# Nanobody designs against V-type ATP synthase subunit F

The target is subunit F of a V-type ATP synthase from Bacillota, and the binder is a 124-residue nanobody.

Target sequence: MKALVLSDNMDTLTGMRLAGIDGKIIHERSELISELNEIYQKKDIGLVIITESLAEKAKDEISLLKLKKGPPIIIEVPDRQGSRRPPDFLTRYIKESVGIKI

Starting nanobody: QVQLVESGGSLVQPGGSLRLSCAASGRTSDDYTMGWFRQAPGKEREFVAAISWDGSSANYADSAKGRFTLSRDNTKNTVYLQMNSLKPDDTAVYYCAAVYAVLPPDSPDEYDYWGQGTQVTVSS

Predicted structure:
Amino acid sequence: MKALVLSDNMDTLTGMRLAGIDGKIIHERSELISELNEIYQKKDIGLVIITESLAEKAKDEISLLKLKKGPPIIIEVPDRQGSRRPPDFLTRYIKESVGIKI
Amino acid sequence: QVQLVESGGSLVQPGGSLRLSCAASGRTSDDYTMGWFRQAPGKEREFVAAISWDGSSANYADSAKGRFTLSRDNTKNTVYLQMNSLKPDDTAVYYCAAVYAVLPPDSPDEYDYWGQGTQVTVSS
Repeated sequence: MKALVLSDNMDTLTGMRLAGIDGKIIHERSELISELNEIYQKKDIGLVIITESLAEKAKDEISLLKLKKGPPIIIEVPDRQGSRRPPDFLTRYIKESVGIKI
Repeated sequence: QVQLVESGGSLVQPGGSLRLSCAASGRTSDDYTMGWFRQAPGKEREFVAAISWDGSSANYADSAKGRFTLSRDNTKNTVYLQMNSLKPDDTAVYYCAAVYAVLPPDSPDEYDYWGQGTQVTVSS
């Protein structure tokens, strides 16, 4: 299963890349809509991981996409916060919350 | 391939209403978004409104909000644009557009299929 991280935060993307998960930096709603449409058109991504602050820009659209069957699975994850979070926090969060090993 | 045919463009007085239709034929899919763009003389083509296949997601330009309403009849592969409270600034050629996308884009560069356009003229 191929995964992609979408976030407006470069630190999040860097941390996920260290865990072997590719990502794209996205700051604007129109960029997010375009990327989601490309993902659904190409159908080569099985898991889309979106940080909550970015997901808020297209909340209704993401909710609609989550109702659709088949790949990709879309999950929203917390933004990385605080000095106490280990470098692998997001990968552990995804494994524990969704049961998907990445 | 998808073919788009617009209809309903006319001359109308300010404050009036029009309903534009766009019928799609050819190969379609469940993820097909349809929408409307317009181009006034000397201006670039601008987004008006678009709606997803199942009608669950719609995107309206600020100039259209509150005055224009999209609807879709999938049994006829037709999208309708109800335009109310028309102003002279709404005068343009209106183009129907379509793309295989689950969420309605607002840029003409995102749309693959286009109709030939229908003229709307708002004049007293």

The site comprises the target's helical residues Arg29, Ile33, Ser34, Asn37, Glu38, Tyr40, Gln41, Asp60, Glu61, Leu64 and Leu65, plus Lys68 in a loop. Numbering is sequential along each chain and follows no antibody scheme.

All structures and effects on binding here are computed judgments of a modelled interface, and none is measured. Every edit is made in the nanobody, and each design is compared with the parent sequence, the best one so far.

Design 1. When asparagine in place of Val102 and tyrosine in place of Pro105 are introduced into CDR3, binding is predicted to weaken. In the parent, Val102 rests against target Tyr40 and hydrogen-bonds through its backbone to target Asn37, which Pro105 only grazes. The variant has no reliable placement. Lost nonpolar contact or tyrosine's bulk could be responsible, and neither edit is kept.

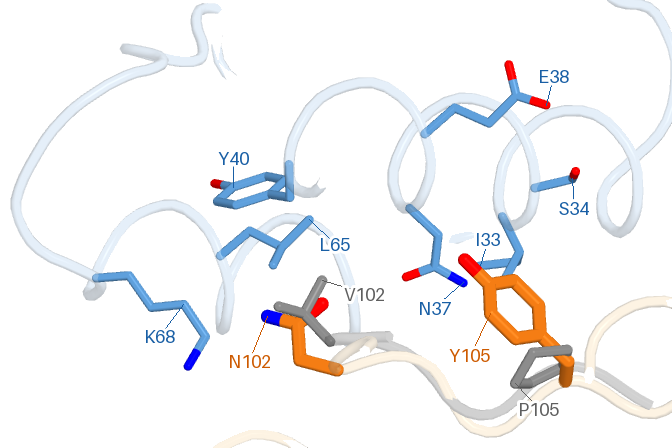
Asparagine in place of Val102 and tyrosine in place of Pro105, overlaid on the parent's pose near target Asn37 and Tyr40, with old side chains gray, new ones orange and target residues blue. Dashes in these pictures mark polar contacts in a single prediction; the discussion ignores those that don't recur across predictions.

Design 2. Per the model, histidine in place of Leu103 with threonine in place of Glu110 probably lowers affinity. Leu103, in CDR3, lies among target Ile33, Leu36, Glu61 and Leu65, with a backbone hydrogen bond to Asn37, while Glu110 hydrogen-bonds to target Ser34. The variant's position is uncertain. A polar ring may suit this largely nonpolar pocket poorly, and threonine may be too short to reach Ser34.

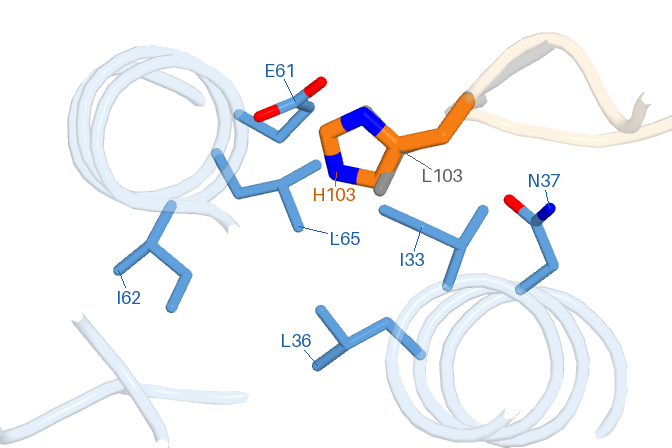
Histidine in place of Leu103, overlaid on the parent's pose among target Ile33, Leu36, Glu61 and Leu65.

Design 3. With alanine in place of Ser57, methionine in place of Leu103 and serine in place of Glu110, the binder appears in the model to bind less tightly. Ser57, in CDR2, only brushes target Glu61 and Leu64, so the other edits put more at stake. Methionine is nonpolar but lacks leucine's branched shape, and serine lacks glutamate's reach. No dependable pose emerges to separate these effects.

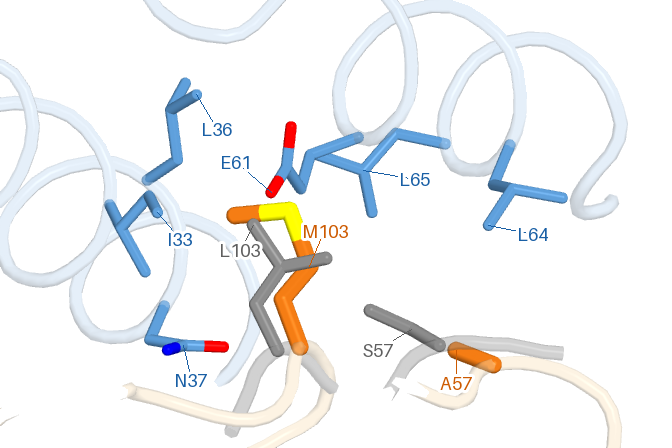
Methionine in place of Leu103 and alanine in place of Ser57, near target Ile33, Glu61, Leu64 and Leu65.

Design 4. When phenylalanine in place of Leu103 and valine in place of Pro105 are introduced, the predicted complex is weaker, and its geometry is unresolved. An aromatic ring may be too large for the space between target Ile33 and Leu65. Removing proline also loosens the loop backbone, so either edit could contribute.

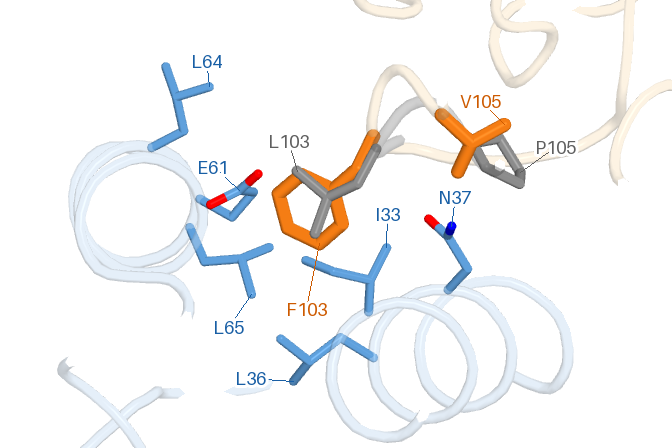
Phenylalanine in place of Leu103 and valine in place of Pro105, near target Ile33, Asn37 and Leu65.

Design 5. For the binder carrying valine in place of Leu103, the computed association is disfavored relative to the parent sequence. This lone edit is enough to leave the model unsure where the nanobody sits. Valine is nonpolar but one carbon shorter, which suggests that the pocket requires leucine's reach as well as its hydrophobicity.

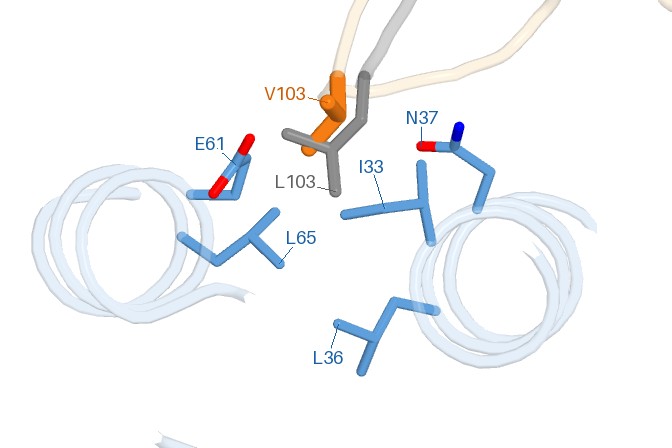
Valine in place of Leu103, among target Ile33, Leu36, Glu61 and Leu65.

Design 6. With glutamine in place of Leu103, the binder is expected to hold the target less firmly, again without a trustworthy pose. Glutamine is long enough, but would put a polar amide against target Ile33, Leu36 and Leu65. Together with the valine result, this implies that both shape and nonpolar character matter.

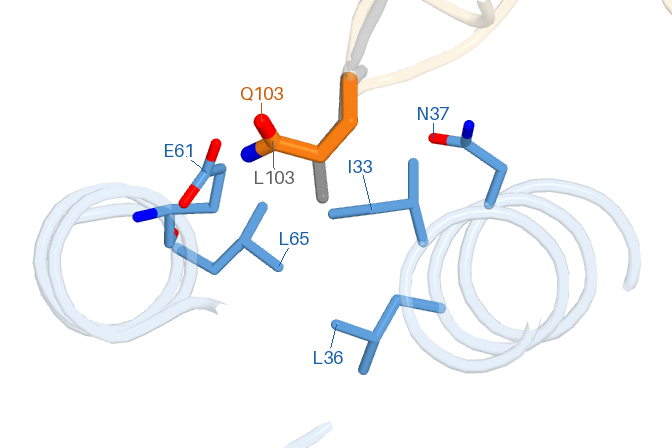
Glutamine in place of Leu103, overlaid on the parent's pose beside target Ile33, Leu36 and Leu65.

Design 7. When glycine in place of Ser56, phenylalanine in place of Leu103 and glycine in place of Ser107 are introduced, modelled binding is weakened. In the parent, Ser56 of CDR2 leans on target Leu64, and Ser107 has no lasting contact. The variant cannot be placed with confidence. Phenylalanine is a suspect shared with design 4, although the glycines may also make the loops too flexible.

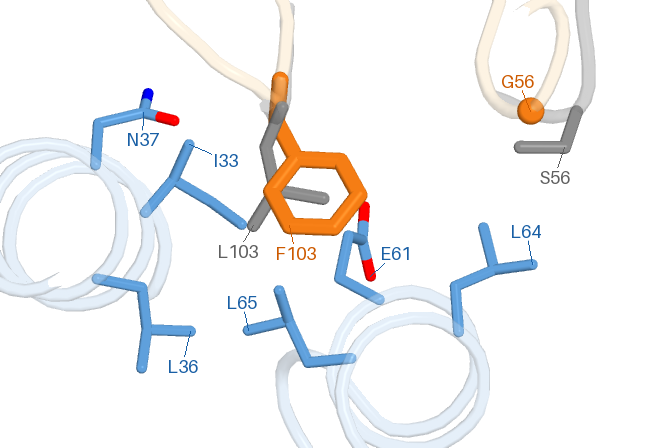
Phenylalanine in place of Leu103 and glycine in place of Ser56, near target Ile33, Leu64 and Leu65.

Design 8. Per the model, glutamate in place of Asp31 with asparagine in place of Ser57 probably does not alter affinity. Asp31, in CDR1, has no stable partner, and glutamate only skims target Lys43. Asn57 settles against target Leu64, which serine merely brushes. These small additions bring no clear benefit, and the starting sequence remains the parent.

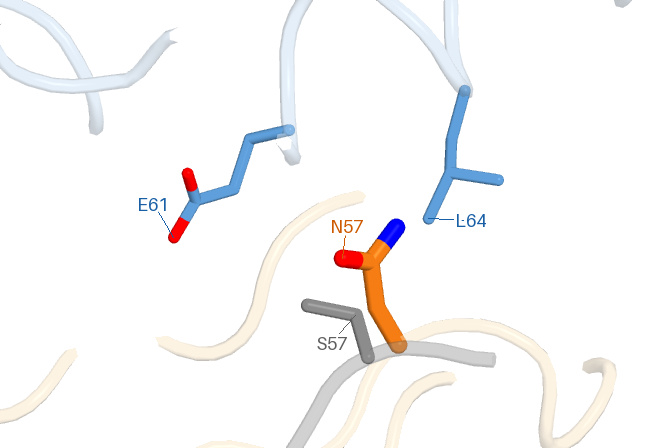
Asparagine in place of Ser57, beside target Glu61 and Leu64.

Design 9. With valine in place of Ser56, valine in place of Ala101 and methionine in place of Val102, the binder is predicted to bind about as tightly. Positions 56 and 101 keep their respective target partners, Leu64 and Asn37. Met102 retains the backbone bond to Asn37 and the contact with Tyr40, and extends to target Lys68, while the binder's Leu103 gains packing against Asn37. These positions seem to tolerate larger nonpolar groups, but the edits are not carried forward.

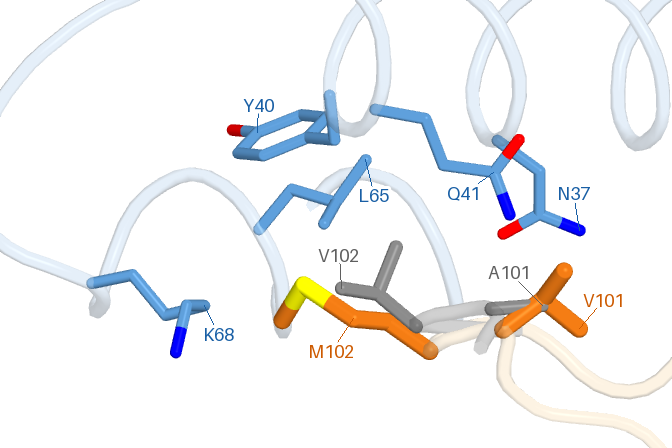
Methionine in place of Val102 and valine in place of Ala101, near target Asn37, Tyr40 and Lys68.

Design 10. When asparagine in place of Tyr100 and glutamine in place of Pro105 are introduced into CDR3, the computed complex is tighter. Tyr100 has no persistent contact, and Asn100 lightly touches target Gln41. Gln105 hydrogen-bonds to target Ser34 and Asn37, using an amide that can both donate and accept where proline's side chain can do neither.

Elsewhere in the binder, Glu110 loses its bond to Ser34, Asp31 gains a salt bridge to target Lys68, and Trp53 comes to lie against target Leu64 and Lys68. The new polar bonds plausibly help, though neither edit is tested alone. Both enter the parent sequence.

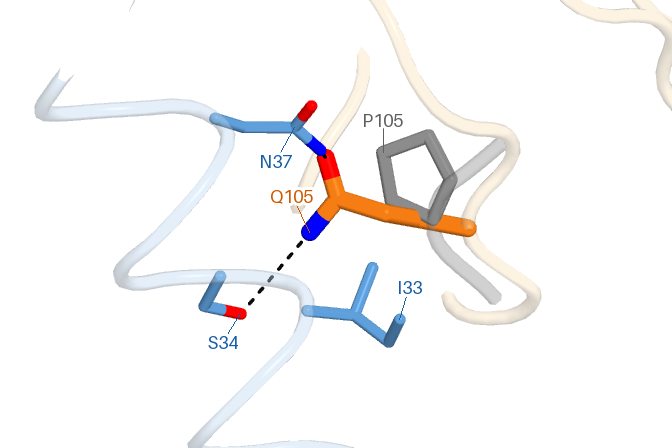
Glutamine in place of Pro105, beside target Ile33, Ser34 and Asn37.

Design 11. For the binder carrying glutamate in place of Asp31, the predicted association is strongly disfavored, and no reliable pose remains. The charge is preserved, so the extra methylene probably upsets the geometry around the salt bridge to target Lys68. The same edit appears tolerated in design 8, whose parent lacks that bridge.

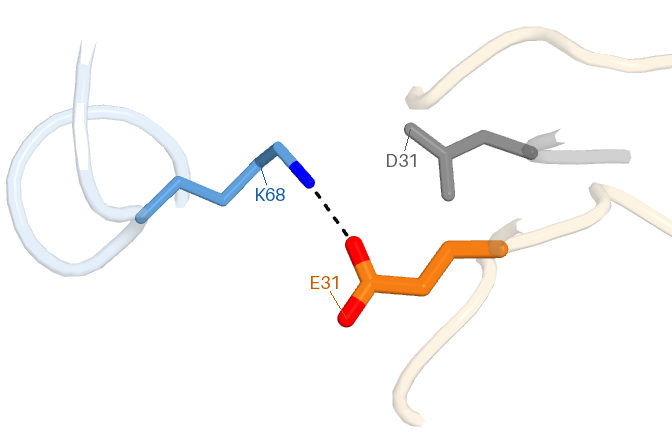
Glutamate in place of Asp31, beside target Lys68.

Design 12. With glutamate in place of Asp31, isoleucine in place of Leu103 and serine in place of Glu110, the modelled binder holds the target far less firmly and has no settled position. Glu110 has no steady partner in this parent, while isoleucine moves the branch point of the side chain that fills the pocket. Glu31 alone causes a large predicted loss, so little can be inferred about the other two edits.

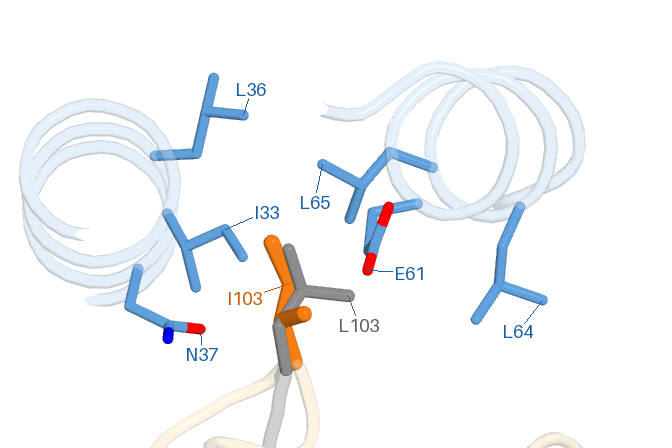
Isoleucine in place of Leu103, among target Ile33, Leu36, Glu61 and Leu65.

Design 13. When tryptophan in place of Asn59 and isoleucine in place of Val102 are introduced, predicted binding is weakened. Asn59, in CDR2, grazes target Arg29, whereas Trp59 both lies against and hydrogen-bonds to target Glu61. Ile102 keeps valine's backbone bond and its contacts in this parent, with target Tyr40, Leu65 and Lys68, and adds packing against Asn37. The binder's Gln105 loses its bond to Asn37, which may offset these gains, but the contacts give no clear explanation.

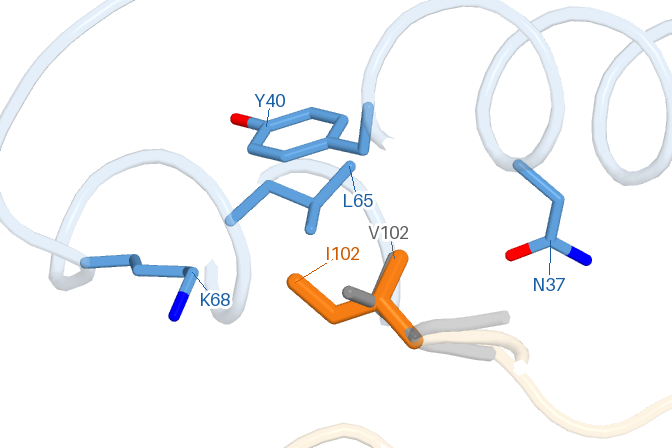
Isoleucine in place of Val102, among target Asn37, Tyr40, Leu65 and Lys68.

Design 14. Per the model, tyrosine in place of Ala101 probably boosts affinity. Alanine touches only target Asn37, while the ring also covers target Gln41, presumably offering a broad surface to both amide side chains. The binder's Gln105 again loses its bond to Asn37, so that loss does not by itself rule out a gain. Tyr101 joins the parent sequence.

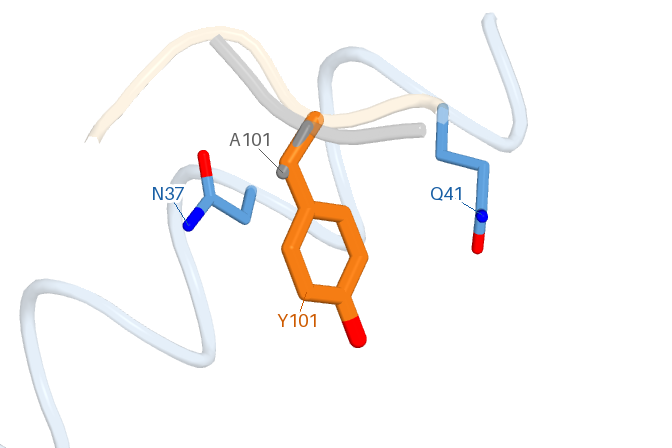
Tyrosine in place of Ala101, beside target Asn37 and Gln41.

Design 15. With leucine in place of Val102 and tyrosine in place of Asp106, the binder appears in the model to bind much less tightly. Leu102 keeps the backbone bond to target Asn37 and the contacts with Tyr40, Leu65 and Lys68. Neither residue at CDR3 position 106 engages the target consistently. The contacts do not explain the loss, though removing aspartate might affect the loop's shape.

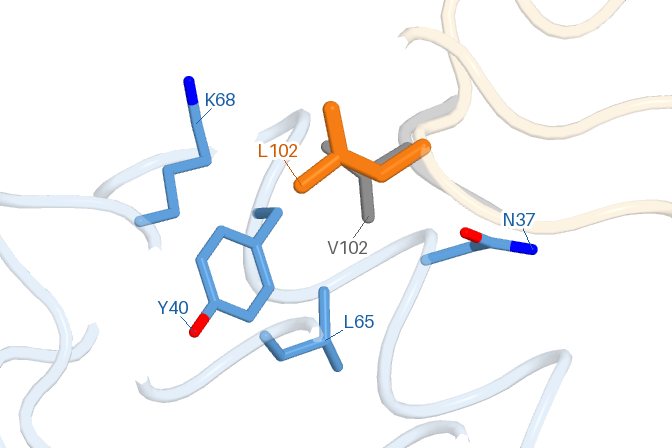
Leucine in place of Val102, among target Asn37, Tyr40, Leu65 and Lys68.

Design 16. When asparagine in place of Ser52 and leucine in place of Val102 are introduced, the predicted complex is much weaker. Position 52, in CDR2, only skims target Leu64 with either residue, and Leu102 retains valine's partners. The binder's Tyr101 even gains a hydrogen bond to target Glu38. The cause is not evident from these contacts, and the parent is unchanged.

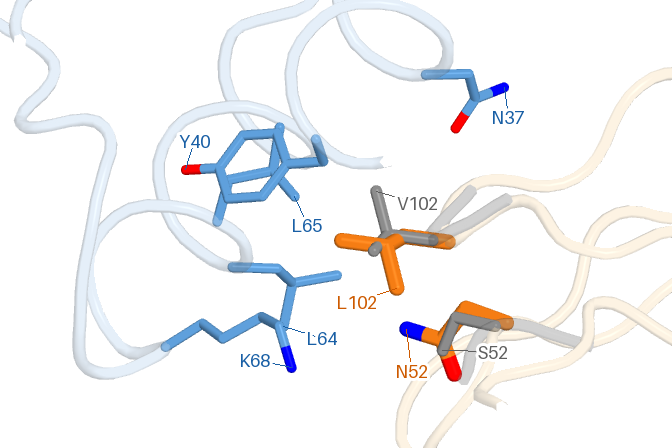
Leucine in place of Val102 and asparagine in place of Ser52, near target Tyr40, Leu64, Leu65 and Lys68.

Design 17. For the binder carrying glutamate in place of Asp54 and methionine in place of Leu103, the computed association is strongly disfavored, with no credible placement. Asp54, in CDR2, has only a glancing contact with target Leu64, whereas Leu103 fills the pocket. Methionine is the likelier cause, given the other replacements at 103, but it is not tested alone.

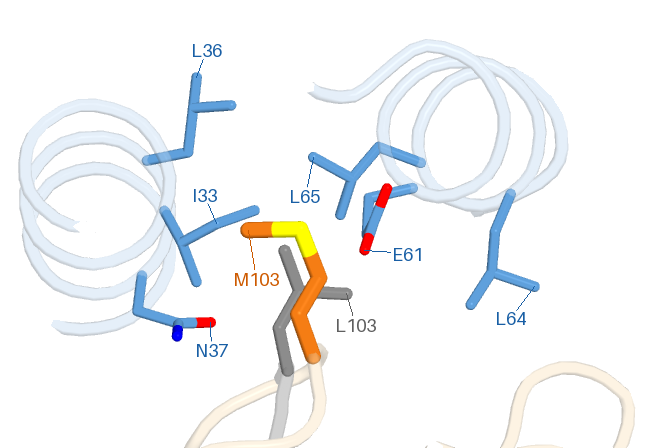
Methionine in place of Leu103, among target Ile33, Leu36, Glu61 and Leu65.

Design 18. With alanine in place of Ser56, isoleucine in place of Ser57 and leucine in place of Val102, the binder is predicted to hold the target more firmly. Both serines only brush target Leu64. Ala56 now rests on it, and Ile57 spans target Asp60, Glu61 and Leu64. The binder's Asp54 also closes onto Leu64, while Trp53 loses contact with target Leu65.

Leu102 keeps valine's contacts, and its presence here suggests that it is not inherently harmful, despite designs 15 and 16. Better nonpolar coverage of Leu64 is a plausible source of the gain, although no edit is isolated. All three are kept.

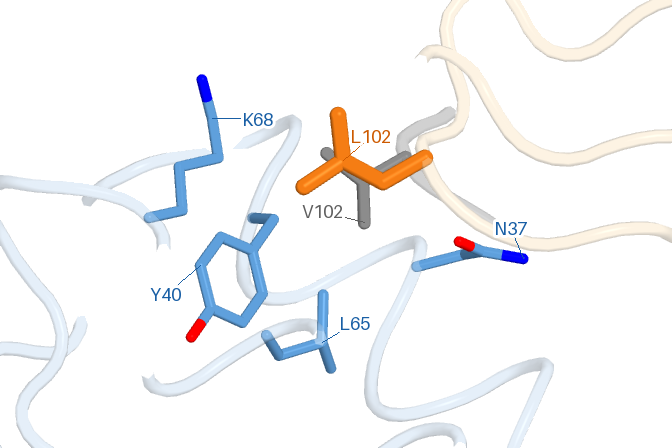
Leucine in place of Val102, surrounded by target Asn37, Tyr40, Leu65 and Lys68.

The best design overall is design 18, which differs from the start by Ala56, Ile57, Asn100, Tyr101, Leu102 and Gln105. Its interface is modelled with confidence, and its predicted binding is far better than that of the starting nanobody.

Final sequence: QVQLVESGGSLVQPGGSLRLSCAASGRTSDDYTMGWFRQAPGKEREFVAAISWDGAIANYADSAKGRFTLSRDNTKNTVYLQMNSLKPDDTAVYYCAAVNYLLPQDSPDEYDYWGQGTQVTVSS

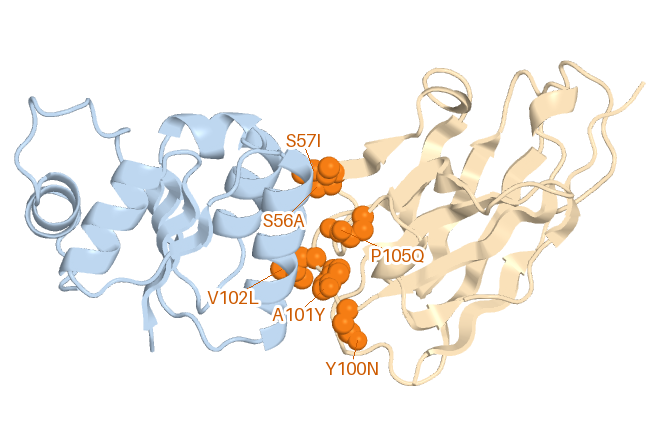
The whole final complex, with the target pale blue, the binder pale orange and side chains that differ from the start as orange spheres.

Against this target, the predictions favor a CDR3 anchored by Leu103, which in the final model sits against target Ile33, Glu61 and Leu65. The backbones of binder positions 102 and 103 both hydrogen-bond to target Asn37. Position 102 suits an aliphatic side chain, such as valine or leucine, facing target Tyr40, Leu65 and Lys68, and position 101 favors tyrosine across Asn37 and Gln41. The favored polar pair is Gln105, bonded to target Ser34 and Asn37 in the final model, and Asn100, whose backbone bonds to Gln41.

Outside CDR3, the predictions favor Asp31 paired with target Lys68, and a CDR2 that covers target Leu64 with Trp53, Asp54 and nonpolar residues at 56 and 57. They argue against replacing Leu103, since every design that does so fares worse, and against lengthening Asp31 once its salt bridge has formed. Added contacts alone are no assurance of tighter predicted binding.